The target is a heavy metal transport/detoxification protein from Actinomycetes.

Target sequence: MTTGYAVTGMTCGHCATSVTNELNRVPGVETVSVDVEGGTVTIGSTTALDDEAVRAAVDEAGYQLTGKI

The binder is a 94-residue minibinder, which starts as: GFVVEDEDFETAEELIARFDELLPEYAREFAPTDDDAGRFRAFERLRKWLRRHMLRVAARNGISRERASRLIREGVARLAAVVERVDEAIARRQ

This is the structural model for those sequences.
Amino acid sequence: MTTGYAVTGMTCGHCATSVTNELNRVPGVETVSVDVEGGTVTIGSTTALDDEAVRAAVDEAGYQLTGKI
Amino acid sequence: GFVVEDEDFETAEELIARFDELLPEYAREFAPTDDDAGRFRAFERLRKWLRRHMLRVAARNGISRERASRLIREGVARLAAVVERVDEAIARRQ
Repeated sequence: MTTGYAVTGMTCGHCATSVTNELNRVPGVETVSVDVEGGTVTIGSTTALDDEAVRAAVDEAGYQLTGKI
Repeated sequence: GFVVEDEDFETAEELIARFDELLPEYAREFAPTDDDAGRFRAFERLRKWLRRHMLRVAARNGISRERASRLIREGVARLAAVVERVDEAIARRQ
């Protein structure tokens, strides 16, 4: 399944790598695609994701989850 | 490589001032180079260093988790701006 999230604060390629690394630690996450220009993250998973775990991972990386797409 | 040491801060203002001093050091270290892996490692060190110390300061001073997260995000934004300036300078040389 594929879930999109809006994320603010990502401005560079290092940002995308950091957020990807933190999201890969969330249970059930298989793939992460980051669109820095669009401010979005698209996550592929085997099961429904815990939205609060995703929020915490984005916060851990230093960014802010602002919504679900 | 680029090294940041563990420090003890009493207030968020002290921490932020120190973090902002490290940003031009990053630029000086990496602007004249093309060491992509080193730049990312230093970025990660600074980002993690800021978060680690901000969480300690917040616990010490009763700063809410939400406020600490905002201060961390603001610092990371300033770091990312420095990273962009360095990346642009490197790109102009190529």

The site on the target includes a helical stretch bearing H14, C15, T17, S18, N21 and E22, and the loop residues T11 and C12 just before it. Alongside lie helical D59, E60 and A61, loop residues G62 and Y63, and strand residue Q64. The binder meets this surface with its helices 2 and 3.

All structures and binding effects here are computed predictions, plausible but unmeasured. Each round alters the running best, initially the starting design, and is compared with it. Changed residues always belong to the binder.

## Round 1: position 84

Q: Binder E84, on helix 3, only grazes target T11. What does E84->L do?

A: It is predicted to stabilize the complex greatly, and it joins the running best. L84 rests against target T11 and C12, and binder R47 gains a hydrogen bond to target S18. Leucine probably covers this loop better than a charged glutamate, which is costly to shield from water.

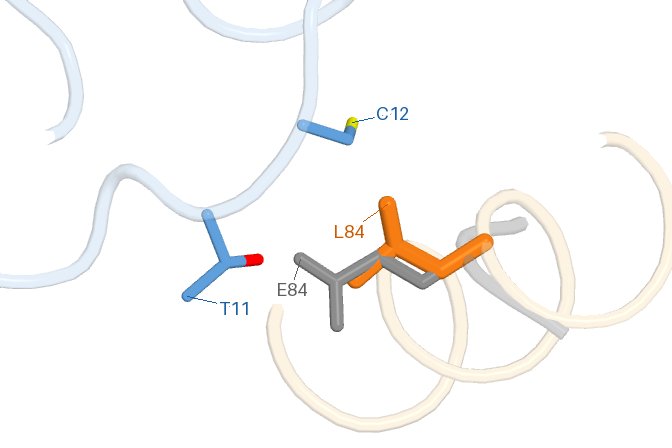
E84->L near target T11 and C12, with the old side chain in gray, the new one in orange and target residues in blue. The close-ups each come from a single predicted structure, whose polar contacts are dashed; the text counts only contacts that most of the models share.

## Round 2: positions 47 and 80

Q: Binder R47, on helix 2, lies against target S18 and A61, forms a salt bridge with E22, and hydrogen-bonds to S18 and the backbone of E60 and A61. Binder A80, on helix 3, brushes target T11, C12 and C15. What follows from R47->V with A80->L?

A: The pair is predicted to destabilize the complex severely and is dropped. No reliable binding arrangement emerges. Valine cannot make arginine's polar links, and leucine may crowd the target, but this round cannot separate the two effects.

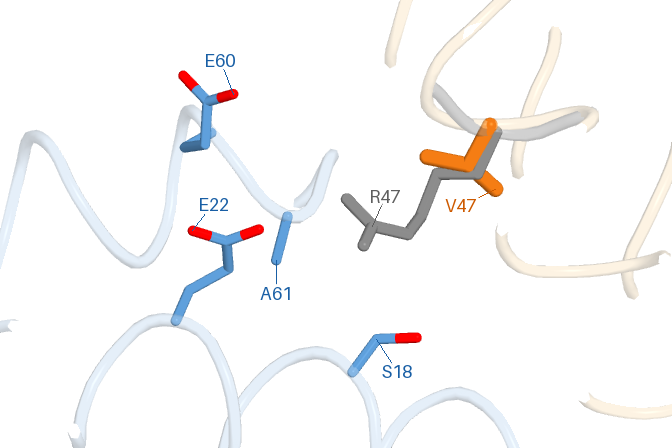
R47->V, overlaid on the earlier design's pose, with target S18, E22, E60 and A61.

## Round 3: positions 44 and 84

Q: Binder E44, on helix 2, hydrogen-bonds to target S18, while binder L84 covers target T11 and C12. How do E44->R and L84->Q fare together?

A: A large destabilization is predicted, so neither is kept. The binder's placement becomes uncertain. Reversing the charge at 44 could disrupt the link to S18, and polar glutamine could be a poorer cover for the loop; either or both may be responsible.

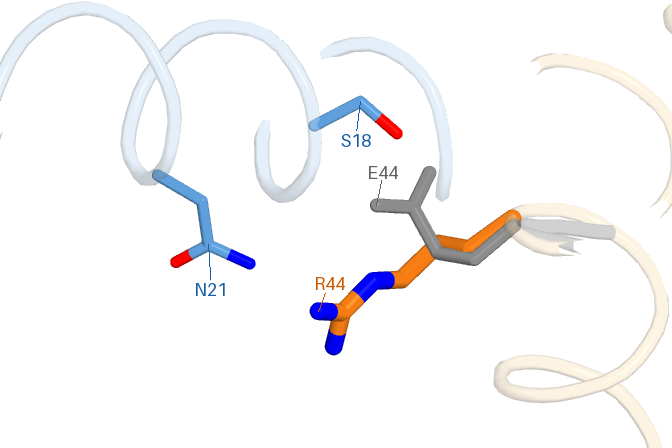
E44->R, superimposed on the earlier design's pose, with target S18 and N21.

## Round 4: positions 70 and 87

Q: Binder R70 and D87, both on helix 3, have no lasting contact with the target. What comes of R70->A with D87->E?

A: Together they are predicted to stabilize the complex, and both are carried forward. A70 stays clear of the target, and E87 just reaches target H14. So light a contact hardly explains the gain. Glutamate generally suits a helix better than aspartate, and alanine also favors helices, but neither change can be credited alone.

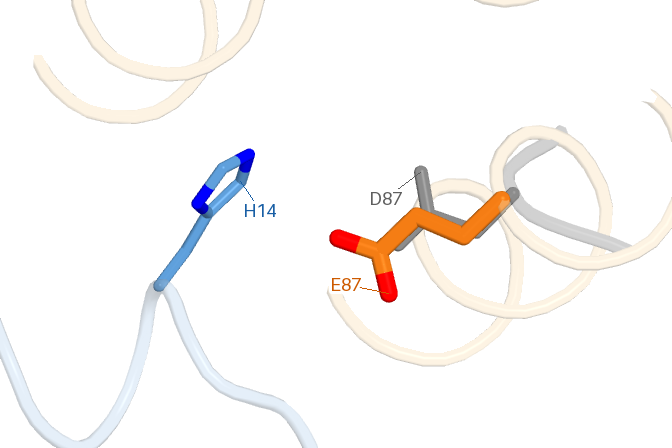
D87->E beside target H14.

## Round 5: position 39

Q: Binder R39, on helix 2, makes only glancing contact with target H14. What is the effect of R39->E?

A: The change is predicted to stabilize the complex and enters the running best. E39 lies against H14 and hydrogen-bonds to it. A carboxylate can accept a hydrogen bond from the histidine ring, which likely makes it a better partner than positively charged arginine.

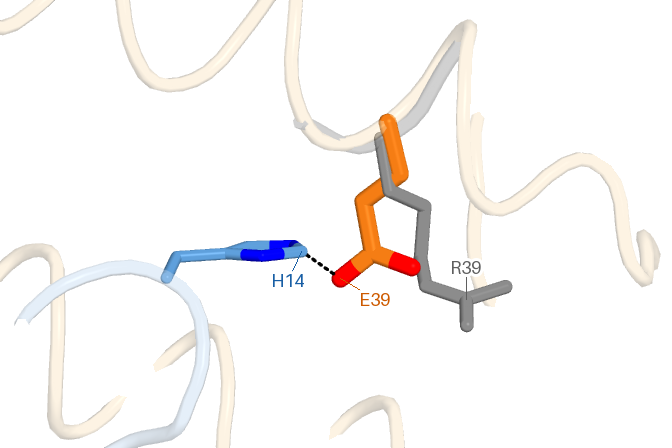
R39->E beside target H14.

## Round 6: position 44

Q: Binder E44 hydrogen-bonds to target S18. What happens with E44->A alone?

A: The complex is predicted to be much less stable, and E44 stays. The variant has no dependable docked structure. Alanine offers nothing to the serine hydroxyl, which suggests that glutamate's reach and polarity help position helix 2.

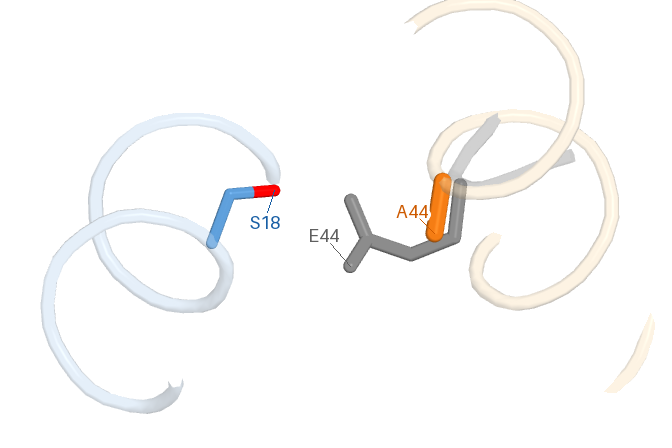
E44->A with target S18.

## Round 7: position 80

Q: Binder A80 sits lightly against target T11, C12 and C15. How does A80->S compare?

A: Serine is predicted to destabilize the complex and is not adopted. It skims the same target residues plus Y63, while binder R47 no longer rests against target S18. The added hydroxyl may be partly shielded from water without finding a hydrogen-bond partner in return.

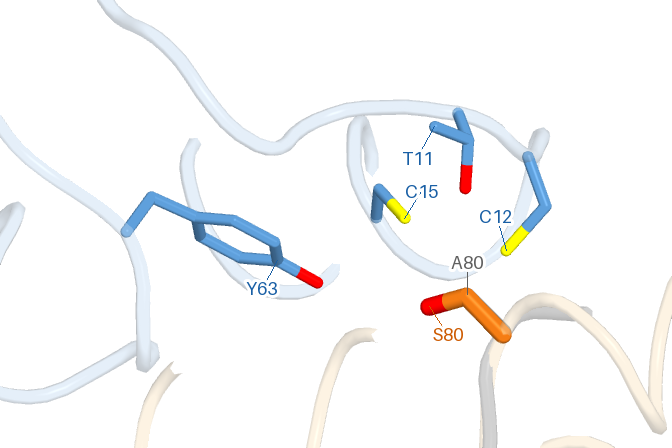
A80->S among target T11, C12, C15 and Y63.

## Round 8: positions 43 and 51

Q: On helix 2, binder F43 leans on target H14. Binder R51 forms salt bridges with target D59 and E60, hydrogen-bonds to the D59 backbone and lies along E60. What do F43->H and R51->S do?

A: They are predicted to destabilize the complex sharply, and both are discarded. The binder shifts on the target. H43 still meets H14, but S51 makes only a hydrogen bond to the E60 backbone. Binder R47 loses its bond to the target A61 backbone, binder R73 its salt bridge with D59, and binder V83 its contact with C12. Losing the charge at 51 is a plausible cause, though H43 may contribute.

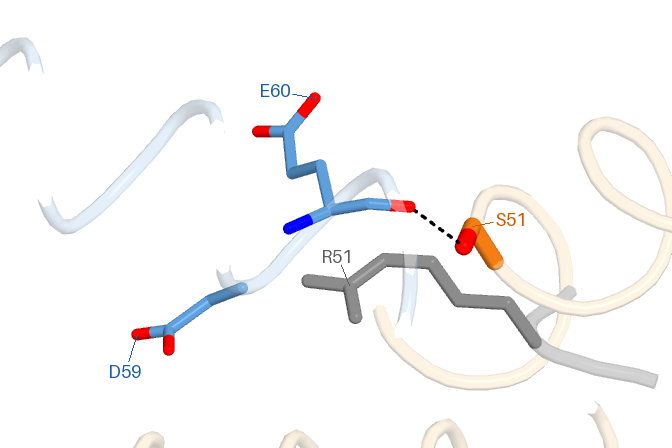
R51->S with target D59 and E60.

## Round 9: position 69

Q: Binder S69, on helix 3, hydrogen-bonds to target D59. What does S69->F bring?

A: The prediction is a strongly destabilized complex, so S69 remains. F69 presses against D59, and binder R51 and R73 both lose their salt bridges to that residue. R51 also loses its bond to the D59 backbone. The ring cannot replace serine's hydrogen bond, and its bulk seems to displace the aspartate's other partners.

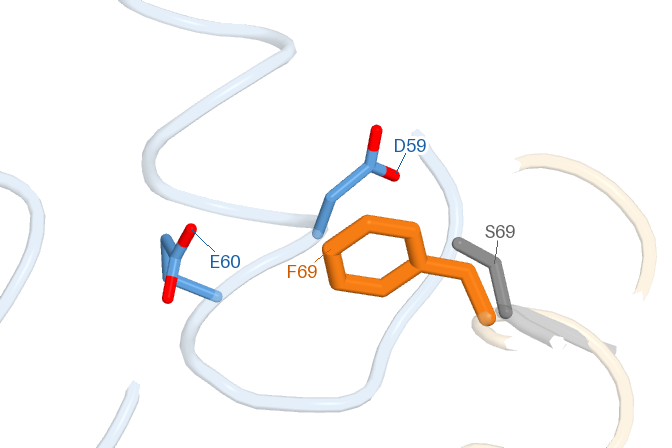
S69->F near target D59 and E60.

## Round 10: position 47

Q: Binder R47 spans target S18, E22, E60 and A61. What is the result of R47->S?

A: This change is predicted to destabilize the complex greatly and is set aside. No trustworthy placement is found. Serine is polar, but probably too short to link the two sides of the site, and it has no charge to pair with E22. Valine in round 2 shared these shortcomings.

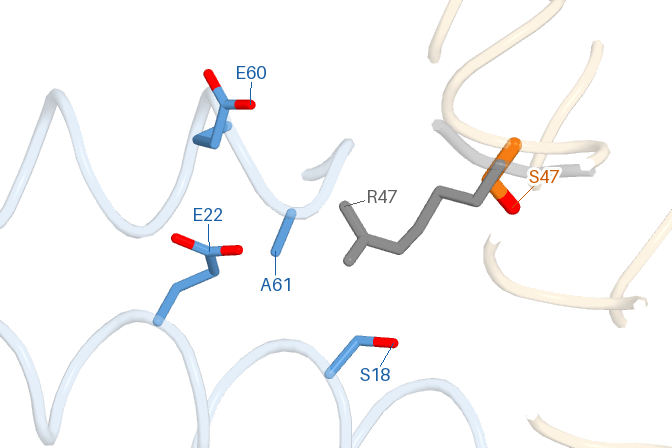
R47->S with target S18, E22, E60 and A61.

## Round 11: positions 40 and 44

Q: Binder F40, on helix 2, lies over target H14 and T17, and binder E44 bonds to target S18. How does F40->M with E44->S turn out?

A: The combination is predicted to destabilize the complex, leaving the running best unchanged. M40 retains the contacts with H14 and T17, but S44 has no persistent partner on the target. Binder R47 gains a hydrogen bond to S18 and loses the one to the A61 backbone. That rearrangement might be why the setback is milder than with E44->A, although the separate roles of M40 and S44 are unresolved.

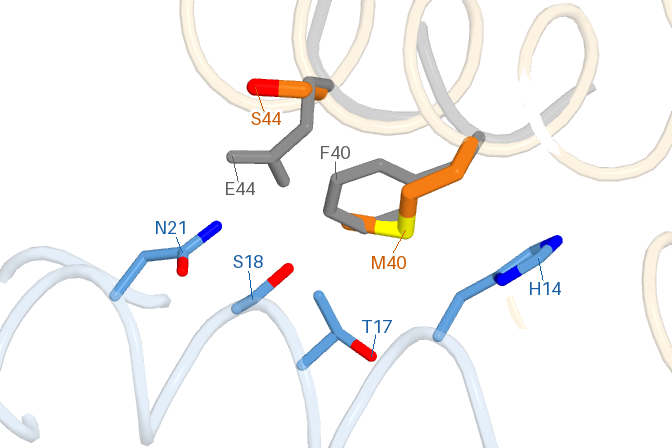
F40->M and E44->S with target H14, T17, S18 and N21.

## Round 12: positions 40 and 80

Q: Binder F40 covers target H14 and T17, while binder A80 grazes target T11, C12 and C15. What about F40->L with A80->S?

A: A major loss of stability is predicted for the complex, and the pair is rejected. The binder moves, and neither new residue holds contact with the target. Binder E39 loses its hydrogen bond to H14, and binder R73 its salt bridge with D59. A80->S alone cost less in round 7, so leucine appears to add to the loss, perhaps by lacking phenylalanine's reach and flat face.

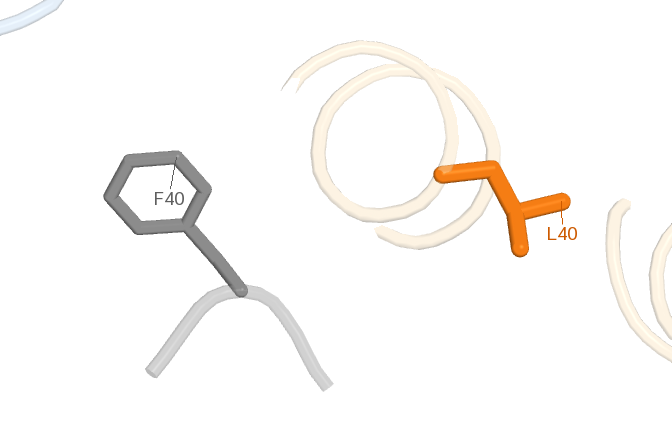
F40->L, with the old binder laid onto the new pose and no target residue near enough to draw.

## Round 13: position 80

Q: Binder A80 has only faint contact with target T11, C12 and C15. What does A80->I do?

A: Isoleucine is predicted to destabilize the complex substantially, so alanine is retained. I80 makes fuller contact with target C12, C15 and Y63, but binder R47 loses its close fit against S18, and binder R73 against G62. The branched side chain may act as a wedge. Together with the serine result, this suggests a spot suited to something both small and nonpolar.

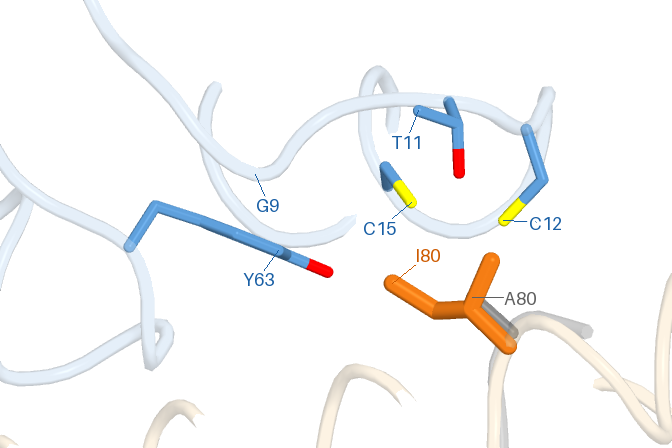
A80->I among target G9, T11, C12, C15 and Y63.

## Round 14: position 51

Q: Binder R51 pairs with the acidic target residues D59 and E60. How does R51->N fare?

A: It is predicted to destabilize the complex heavily and is not kept. N51 scarcely reaches either acid, and D59 also loses its hydrogen bond from binder S69 and its salt bridge with binder R73. Like serine in round 8, asparagine is short and neutral. Arginine's length and charge appear to support the whole network here.

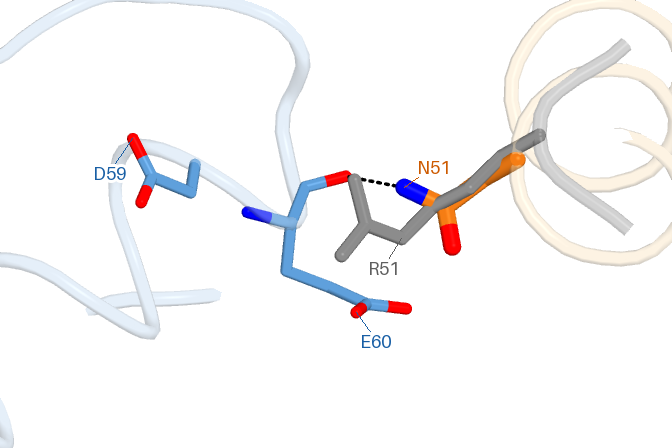
R51->N with target D59 and E60.

## Round 15: position 39

Q: Binder E39 rests against target H14 and hydrogen-bonds to it. What follows from E39->Y?

A: The complex is predicted to be far less stable, and E39 stays. Y39 still lies against H14, but the hydrogen bond is gone. Since neither tyrosine nor arginine forms that bond, the carboxylate is probably what suits this position.

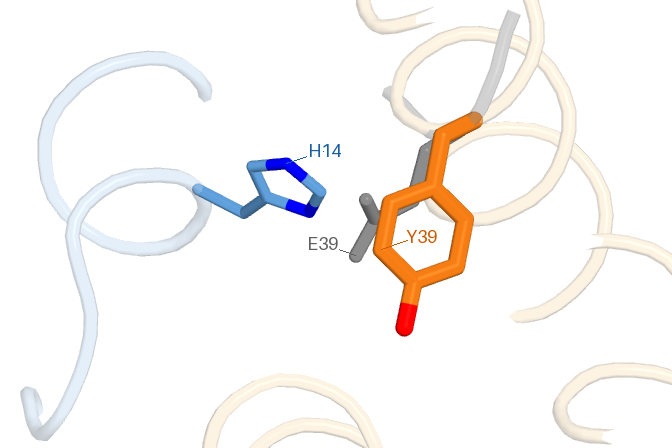
E39->Y beside target H14.

## Round 16: position 69

Q: The hydroxyl of binder S69 bonds to target D59. What is the effect of S69->V?

A: Valine is predicted to destabilize the complex and is passed over. V69 touches D59 without hydrogen-bonding. The penalty is smaller than with phenylalanine, plausibly because both remove the hydroxyl but valine leaves the neighboring salt bridges intact.

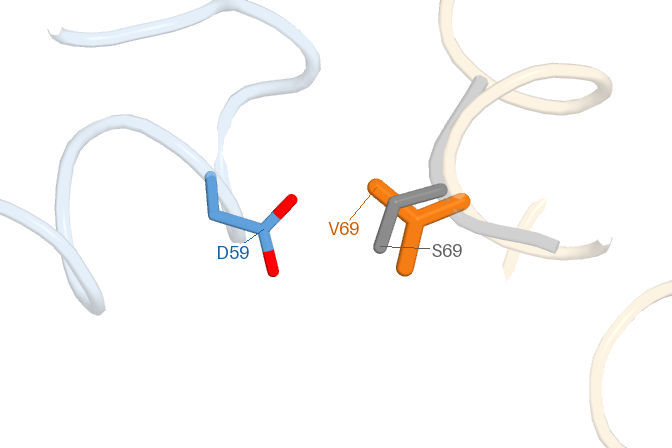
S69->V beside target D59.

## What this target wants from a binder

The overall best design carries E84->L, R70->A, D87->E and R39->E. It is predicted to form a much more stable complex than the starting design, with a confidently modelled interface.

Final sequence: GFVVEDEDFETAEELIARFDELLPEYAREFAPTDDDAGEFRAFERLRKWLRRHMLRVAARNGISRERASALIREGVARLAAVVLRVEEAIARRQ

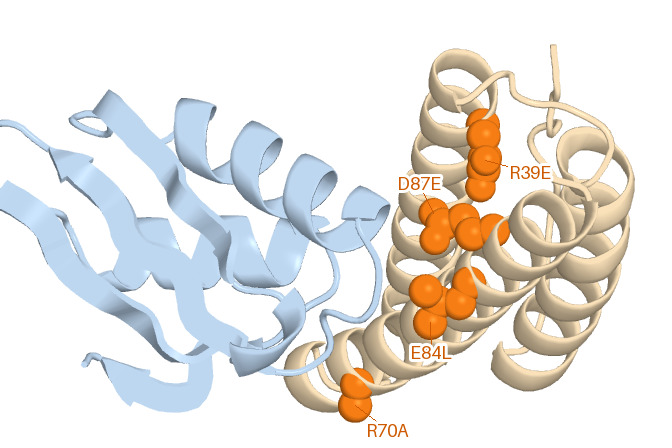
The whole final complex, with the target in pale blue, the binder in pale orange and side chains that differ from the start as orange spheres.

Around target H14, the predictions favor a carboxylate at binder position 39 and phenylalanine at 40, though 40 was only varied alongside other changes. Binder F43 and V83 also contact this histidine. Target S18 is best served by glutamate at 44, while arginine at 47 links target E22 to the backbone of E60 and A61.

At target D59 and E60, the predictions favor arginine at 51 and a small hydrogen-bond donor, serine, at 69. Binder R73 joins this network and, with V76, covers target Y63, although neither was varied. Near target C12, leucine is preferred at 84 and alanine at 80. A70 and E87 are supported only as a pair.

The predictions argue against shortening R47 or R51, giving up the acids at 39 or 44, placing a hydrophobic residue at 69, and adding bulk or polarity at 80. Extra contact appears useful only when it leaves the surrounding polar network in place.